The target was a thioredoxin domain-containing protein from Sphingomonas.

Target sequence: MHAKAPARPAAPQTNWLGVVAITPQGGVRQGNPDAPLALVEYGSRSCPTCGRFANEGVAALRANYVATGKVSYEYRDFWVHPQDPGLSVLGHCVPTASFFKLLDAMYAGQAGFNARANQQMATVIAKLPKLQQPGEWARRLGYVELMARFGVPAAKANQCLASQAALGERERRVREAAESGVRSTPTFEINGVKFDAFSWADLEPVLKASGA

Starting minibinder sequence: MSEITPDMSDDEKVDAIVDALRASDRDPESSFLFLVDSANEAGLSDEAAVELAEIFGEEVGNPQLEAQLLFFLEYGGSESDVREAFDAIMASDQ

Predicted structure:
């Protein structure tokens, strides 16, 4: 009889919510990279419909689907409002592990951020050189102040916003999405196939029907 | 509105859209949606989209709507996105 090794505690399930990576398409994916269902959201950080989806559905998406390893959730920025370019640059100004925490905070505060936009702000910003406009939108709407909660002081946030390379990379990805048929936000794909859904109530049945 | 064809120059496309806008009794929200839809169907260049947005901005006197229109002309927008943006901007115009 050989000596029996001490019983190991049951291995904890993989913490799929802690697995976050940049994808070749320039988005950020949370969950099992080998999940049978690869869910992609093309979203605008200022879009009210995207905000409702995030605030009403993403917790359930994570808890009931992403955490199981059956669904991965990738977010790709898309632009529908003049402030969106700067917001997408800021979204990538944090460590990858913080991407979704910042995204969630932007959507949680979205109504307040959107309410700050007005005609006087648009008039002032329109007079700036085009490459400076994304940063000015983000500053005036209060997003630079938000970044401090994620370890990004104002100087670094403004440095990201001033980077032509960062803005150019976000724009290239947005134009690629548009060329692939993205016209509105949110737009969802499962395993590369686009479908109509505008809320969690629309999306969850599609996930279930796809085998989730 | 005269049918817009791929053969038409950008100037001809912008003129056709503007003529159709001016010939109608659309309210401002319907005018905004019409411009987004017509420009997307026409396939305007970036330069033509700027020209169309400037014409609209001068007629409505609202720089926030002008900036928003240009963005929809450049990147697209669903009917619901367009209507939500218009309503939000007009609500903030108080």

All structures and binding effects described here, however plausible, were computed rather than measured.

The first step was P63A in binder helix 4, where the proline lay against target Gln119, Ala122 and Thr123. The predicted effect on binding was strongly favorable, and the variant became the parent sequence. Ala63 still touched target Gln119 and Thr123, and its backbone now formed a hydrogen bond to Gln119, while binder Gln64 lost contact with target Gln119 and Ala122. Proline has no backbone NH to donate, so freeing that group probably helped.

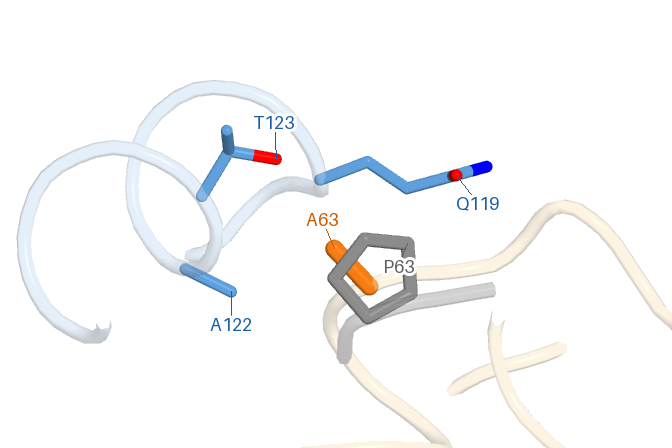
P63A beside target Gln119, Ala122 and Thr123, with the old side chain in gray, the new one in orange and target residues in blue. Only one of the repeated predictions is pictured each time, with dashes for its possible hydrogen bonds; the text counts only contacts that most of the models share.

Step 2 combined A63G with Q68Y. Binder Ala63 touched target Gln119 and Thr123, while binder Gln68 hydrogen-bonded to the backbone of target Val80 and rested on His81. Placed in the parent sequence, the pair seemed unfavorable to predicted binding and was dropped. The binder docked differently, with Gly63 making no lasting contact and Tyr68 lying against target Pro82, Ala122, Ala126 and Trp137 and hydrogen-bonding to Gln133 and Trp137. These contacts may not have repaid the lost ones, and glycine may also have loosened the helix.

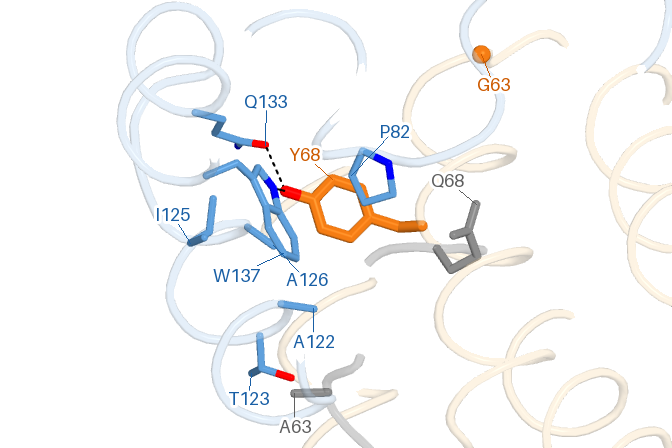
Q68Y and A63G with target Pro82, Ala122, Thr123, Ala126, Gln133 and Trp137.

Step 3 made Q64F and E74Q, both in helix 4. Binder Gln64 touched target Ala117 and Asn118, and binder Glu74 formed a salt bridge with target Lys130 but sat near the like charge of Glu171. Swapping these in left a stronger predicted binder, which became the parent sequence. Phe64 extended its reach to target Gln119, Ala122 and Trp137, whereas Gln74 only grazed target Arg175. Elsewhere, binder Asp46, Asn62 and Ala67 picked up target Arg175, Gln119 and Pro82 respectively, and binder Ala63 lost its contacts with Gln119. Covering a partly nonpolar patch with a ring could explain the gain, as could relieving charge repulsion, but neither mutation was tested alone.

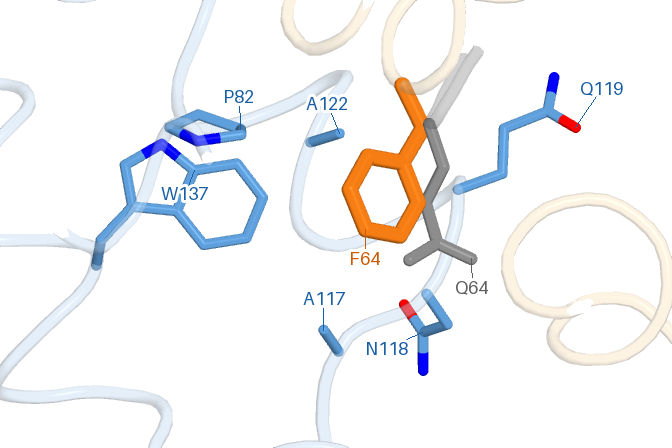
Q64F among target Pro82, Ala117, Asn118, Gln119, Ala122 and Trp137.

In step 4, A63V and A67P replaced helix 4 alanines that touched target Thr123 and Pro82 respectively. Given these mutations, predicted binding dropped sharply, and the parent sequence was kept. The variant could not be placed reliably on the target, so there were no new contacts to interpret. Proline within a helix breaks the backbone hydrogen bonding and branched valine suits helices less well than alanine, so either may have distorted this part of the binder.

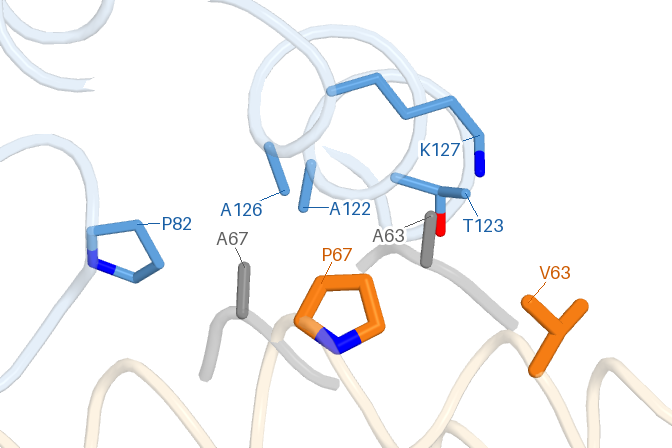
A67P and A63V near target Pro82, Ala122, Thr123, Ala126 and Lys127.

Step 5 tested S80A in helix 5, at a serine with no persistent target contact. Relative to the parent sequence, predicted affinity was roughly maintained, and the mutation was not adopted. Binder Ala80 made no lasting contact either, which suggested that the hydroxyl mattered little in this pose.

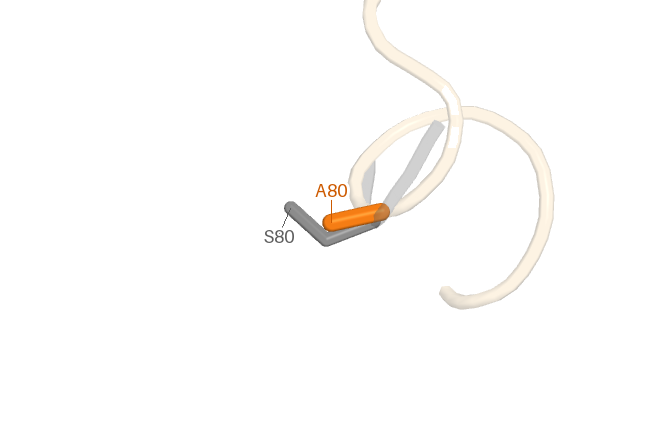
S80A on the binder, with no target residue near enough to draw.

Step 6 was F64Y, at the binder ring that covered target Ala117, Asn118, Gln119, Ala122 and Trp137. The variant was essentially no different from the parent sequence in predicted binding, so Phe64 stayed. Tyrosine touched the same residues. The ring presumably did the work, with room for a hydroxyl but no evident benefit from it.

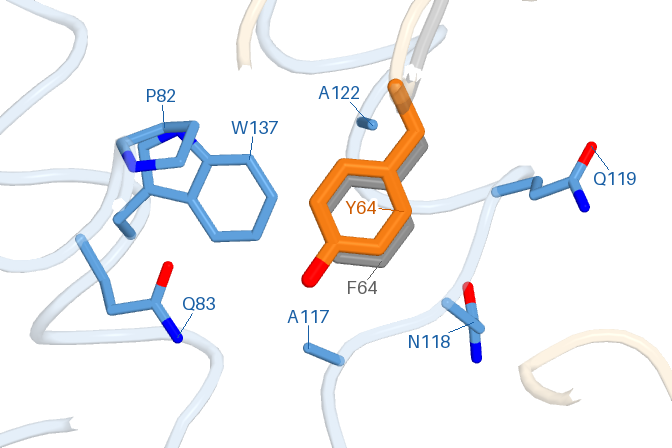
F64Y with target Ala117, Asn118, Gln119, Ala122 and Trp137.

Step 7 brought together G61I, Q68R, D81N and E84Q. Binder Gly61 lay in a loop without lasting target contact, and Gln68 engaged target Val80 and His81. In helix 5, binder Asp81 hydrogen-bonded to target Thr49 and Glu84 touched target Pro48. The computed effect on binding was strongly unfavorable, and the set was discarded. No dependable binding geometry emerged. Losing the glutamine's hydrogen bond, straining the loop and shifting the charge were all possible causes that could not be separated.

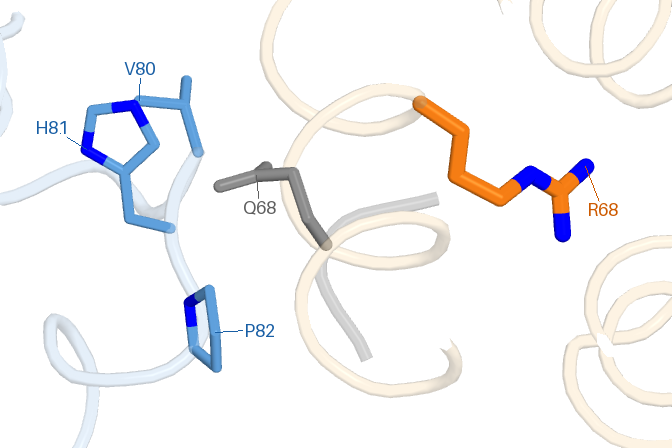
Q68R near target Val80, His81 and Pro82, with the variant overlaid on the parent's pose.

Step 8 paired S80A with D93A in helix 5. Binder Ser80 had no regular partner, while Asp93 lay against target Gln119 and hydrogen-bonded to its backbone. In the parent sequence, the pair appeared highly unfavorable to predicted binding and was not kept. Ala80 stayed unengaged and Ala93 only brushed Gln119. Binder Phe71 also lost target Val80, although contacts appeared elsewhere with target Ala122, Pro82 and Thr185. Since S80A alone had been neutral, D93A was the likelier cause, perhaps through the lost hydrogen bond.

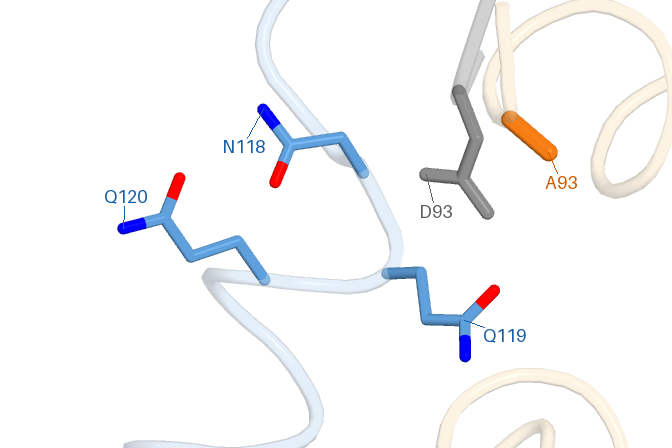
D93A beside target Asn118, Gln119 and Gln120.

Step 9 introduced A63L, A67E, F72Y and E84A. The original binder residues touched target Thr123, Pro82, Val80 (only faintly) and Pro48, in that order. The swap left a much weaker predicted binder, and the parent sequence stood. The variant had no trustworthy pose. Larger side chains at binder positions 63 and 67 may have crowded the interface, but no single mutation could be blamed.

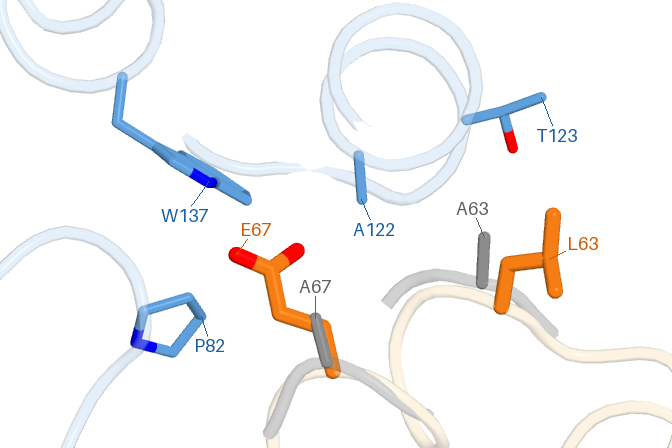
A63L and A67E near target Pro82, Ala122, Thr123 and Trp137, with the variant overlaid on the parent's pose.

Step 10 joined S80A, at the unengaged binder serine, with E84Q, at the glutamate resting on target Pro48. With this pair, modelled binding fell steeply, and the variant was set aside. Again no reliable pose was found, so contacts could not explain the result. The neutrality of S80A alone pointed to E84Q, or to the combination, in this particular background.

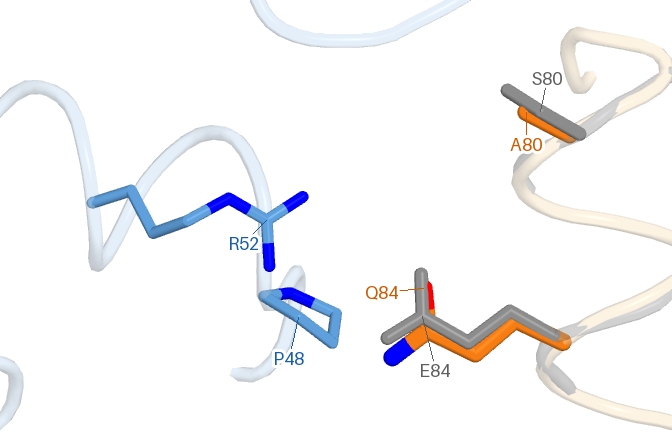
E84Q and S80A with target Pro48 and Arg52, the variant superimposed on the parent's pose.

Step 11 comprised F32L, S80A, D81S and E84Q. Binder Phe32, in helix 2, and Ser80 had no lasting target contacts, while Asp81 bonded to target Thr49 and Glu84 touched target Pro48. Predicted affinity increased over the parent sequence, and all four mutations were carried forward.

The binder shifted so that helix 5 met a target loop. Ala80 lay against target Arg183, Ser81 made a backbone-to-backbone hydrogen bond with that arginine, and Gln84 touched target Val80 while hydrogen-bonding to the backbone and side chain of target Thr185. Binder Leu70 gained target Ala126, Ala63 traded target Thr123 for Gln119, and binder Asp46 and Asn62 lost their bonds to the target. Because S80A and E84Q had fared badly as a pair, F32L, D81S or both made the difference. Removing the aspartate may have released helix 5 from target Thr49, or the leucine may have altered the binder's internal packing.

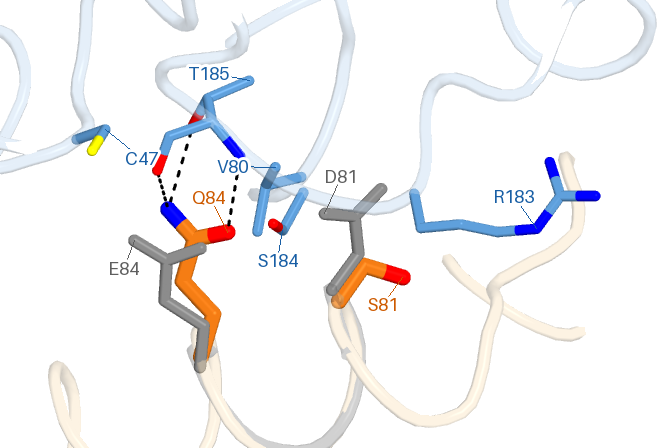
E84Q and D81S with target Cys47, Val80, Arg183, Ser184 and Thr185, the previous binder overlaid on the new pose.

Step 12 made F64L and L70S in helix 4. Binder Phe64 now covered target Ala117, Asn118, Gln119 and Ala122, and Leu70 touched target Ala126. The prediction for binding was strongly unfavorable, and neither mutation was retained. Leu64 no longer reached Ala117, Ser70 had no stable contact, and binder Gln68 and Tyr75 lost target Pro82 and Lys130 respectively. Both mutations removed nonpolar surface, which probably loosened the fit along the helix.

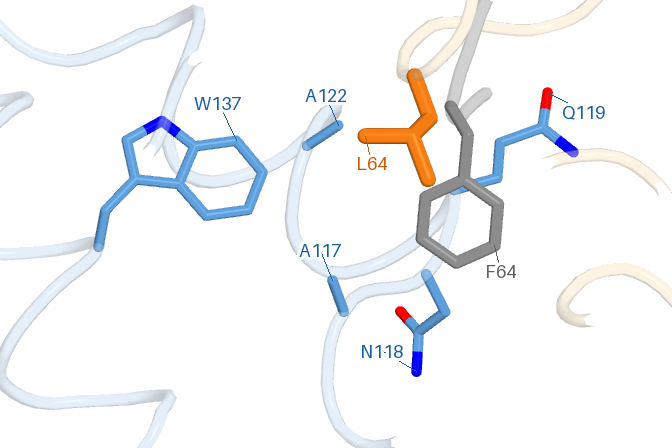
F64L with target Ala117, Asn118, Gln119, Ala122 and Trp137.

Step 13 tried Q74D and Q84Y. Binder Gln74 rested on target Lys130, and Gln84 engaged target Val80 and Thr185. Set into the parent sequence, these seemed very unfavorable to modelled binding and were rejected. Asp74 still touched Lys130, and Tyr84 kept the glutamine's contacts and added target Ser184, so the local contacts did not explain the drop. Although new hydrogen bonds formed elsewhere, binder Ser78 lost its hold on target Arg183. The bulky tyrosine may have displaced that binder loop, or aspartate may have weakened helix 4.

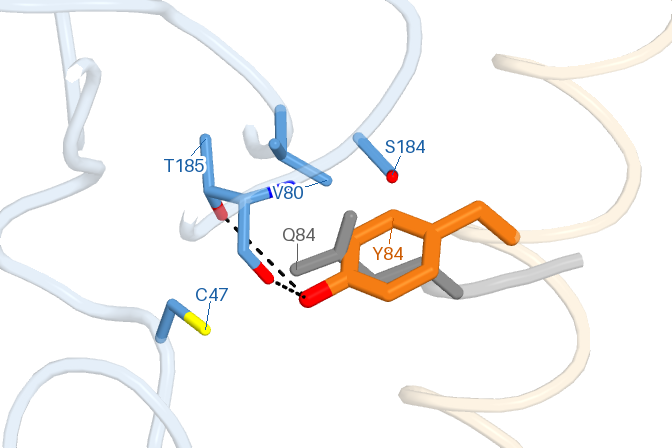
Q84Y beside target Cys47, Val80, Ser184 and Thr185.

Step 14 was E54Y in helix 3, where the glutamate had no sustained target contact. The swap left an about equally good predicted binder and was not taken up. Tyr54 found no steady partner either, though binder Ser81 gained a contact with target Val80. The position probably lay too far out for a ring to help.

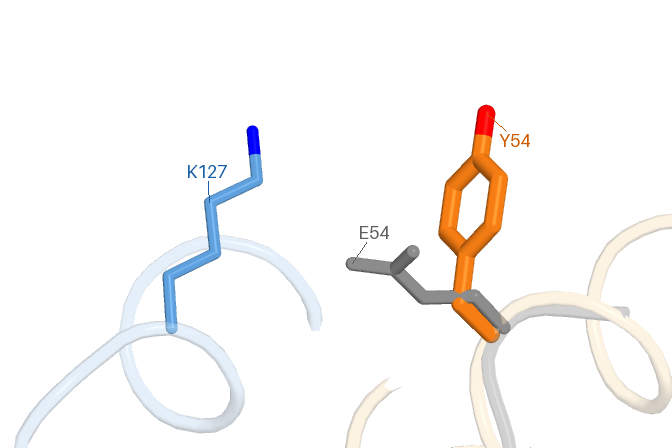
E54Y with target Lys127.

Step 15 combined E66I and A67E in helix 4. Binder Glu66 only skimmed target Ala126, and Ala67 lightly touched target Pro82, Ala122 and Trp137. Given the pair, predicted binding dropped, and the parent sequence was unchanged. Ile66 remained marginal, whereas Glu67 pressed against target Ala122, Ile125, Ala126 and Trp137 and hydrogen-bonded to the Ala126 backbone. Other contacts formed too, while binder Tyr75 lost target Lys130. Burying a carboxylate among nonpolar residues may have cost more than the added contacts returned.

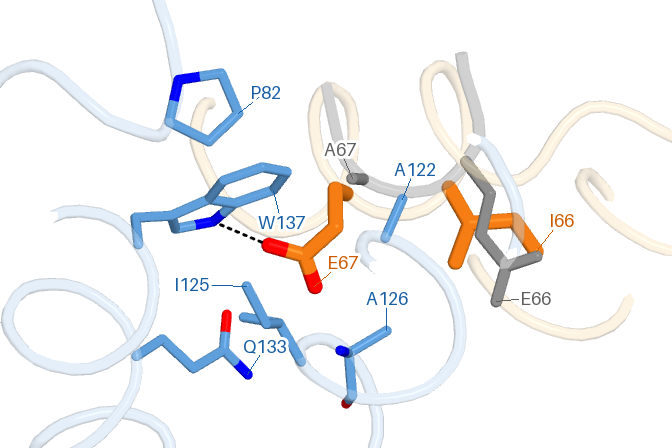
A67E and E66I among target Pro82, Ala122, Ile125, Ala126, Gln133 and Trp137.

Step 16 introduced A63R, E66R, F71M and A80E. Binder Ala63 touched target Gln119, Glu66 grazed target Ala126, Phe71 sat against target Trp79, Val80, His81, Pro82 and Pro85, and Ala80 met target Arg183. The variant's predicted binding fell far below that of the parent sequence, and it was discarded. No credible pose was obtained. Losing the aromatic ring and putting long charged side chains at small positions were both plausible reasons.

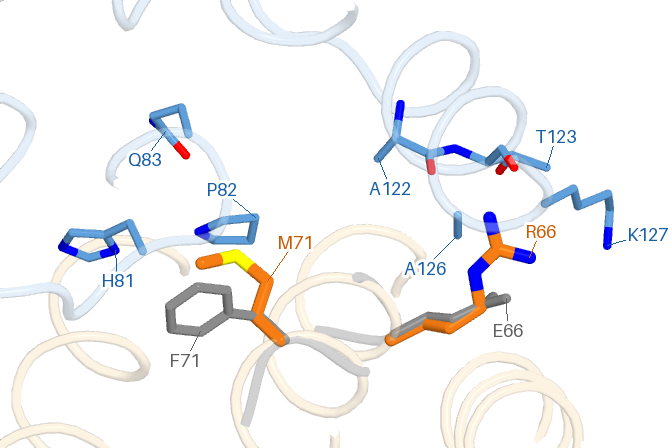
F71M and E66R near target His81, Pro82, Ala122, Thr123, Ala126 and Lys127, with the variant overlaid on the parent's pose.

The best design overall came from step 11 and carried F32L, P63A, Q64F, E74Q, S80A, D81S and E84Q. It was predicted to bind far better than the starting minibinder, with a confidently modelled interface.

Final sequence: MSEITPDMSDDEKVDAIVDALRASDRDPESSLLFLVDSANEAGLSDEAAVELAEIFGEEVGNAFLEAQLLFFLQYGGSEASVRQAFDAIMASDQ

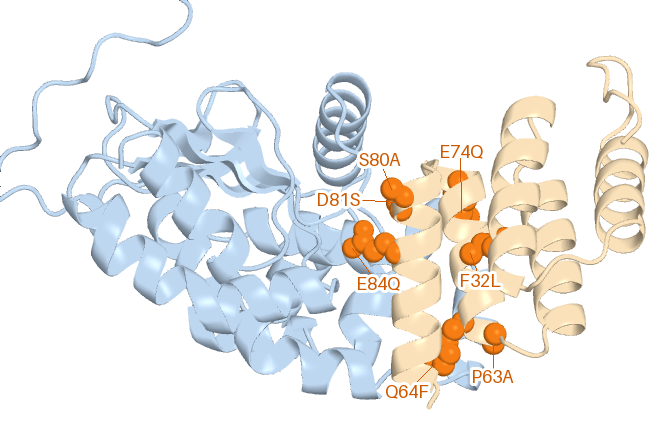
The final complex, with the target in pale blue, the binder in pale orange and side chains that differ from the start as orange spheres.

The predictions favored a binder that laid a helix with aromatic anchors across this target. Binder position 64 suited phenylalanine or tyrosine against target Ala117, Asn118, Gln119 and Ala122. Binder Phe71 covered target Trp79 through Pro82 and Pro85, and Tyr75 met target Trp79, Lys130 and Glu171, though neither was mutated alone. Between these anchors, the favored design had Gln68 bonding to the target Val80 backbone, nonpolar Leu70 on target Ala126, neutral Gln74 by target Lys130, and small, helix-friendly alanines at 63 and 67. Binder Ser78, Ala80 and Ser81 held target Arg183 and Gln84 bonded to target Thr185, an arrangement that emerged only when several mutations came together.

The predictions argued against proline at binder position 63. Less certainly, because the mutations came in groups, they also disfavored glycine or proline within helix 4, bulky or charged residues at 63 and 67, smaller side chains at 64, 70 and 71, replacement of Gln68, and aspartate at 74 paired with tyrosine at 84. Removing Asp93 also appeared costly, at least in the earlier pose.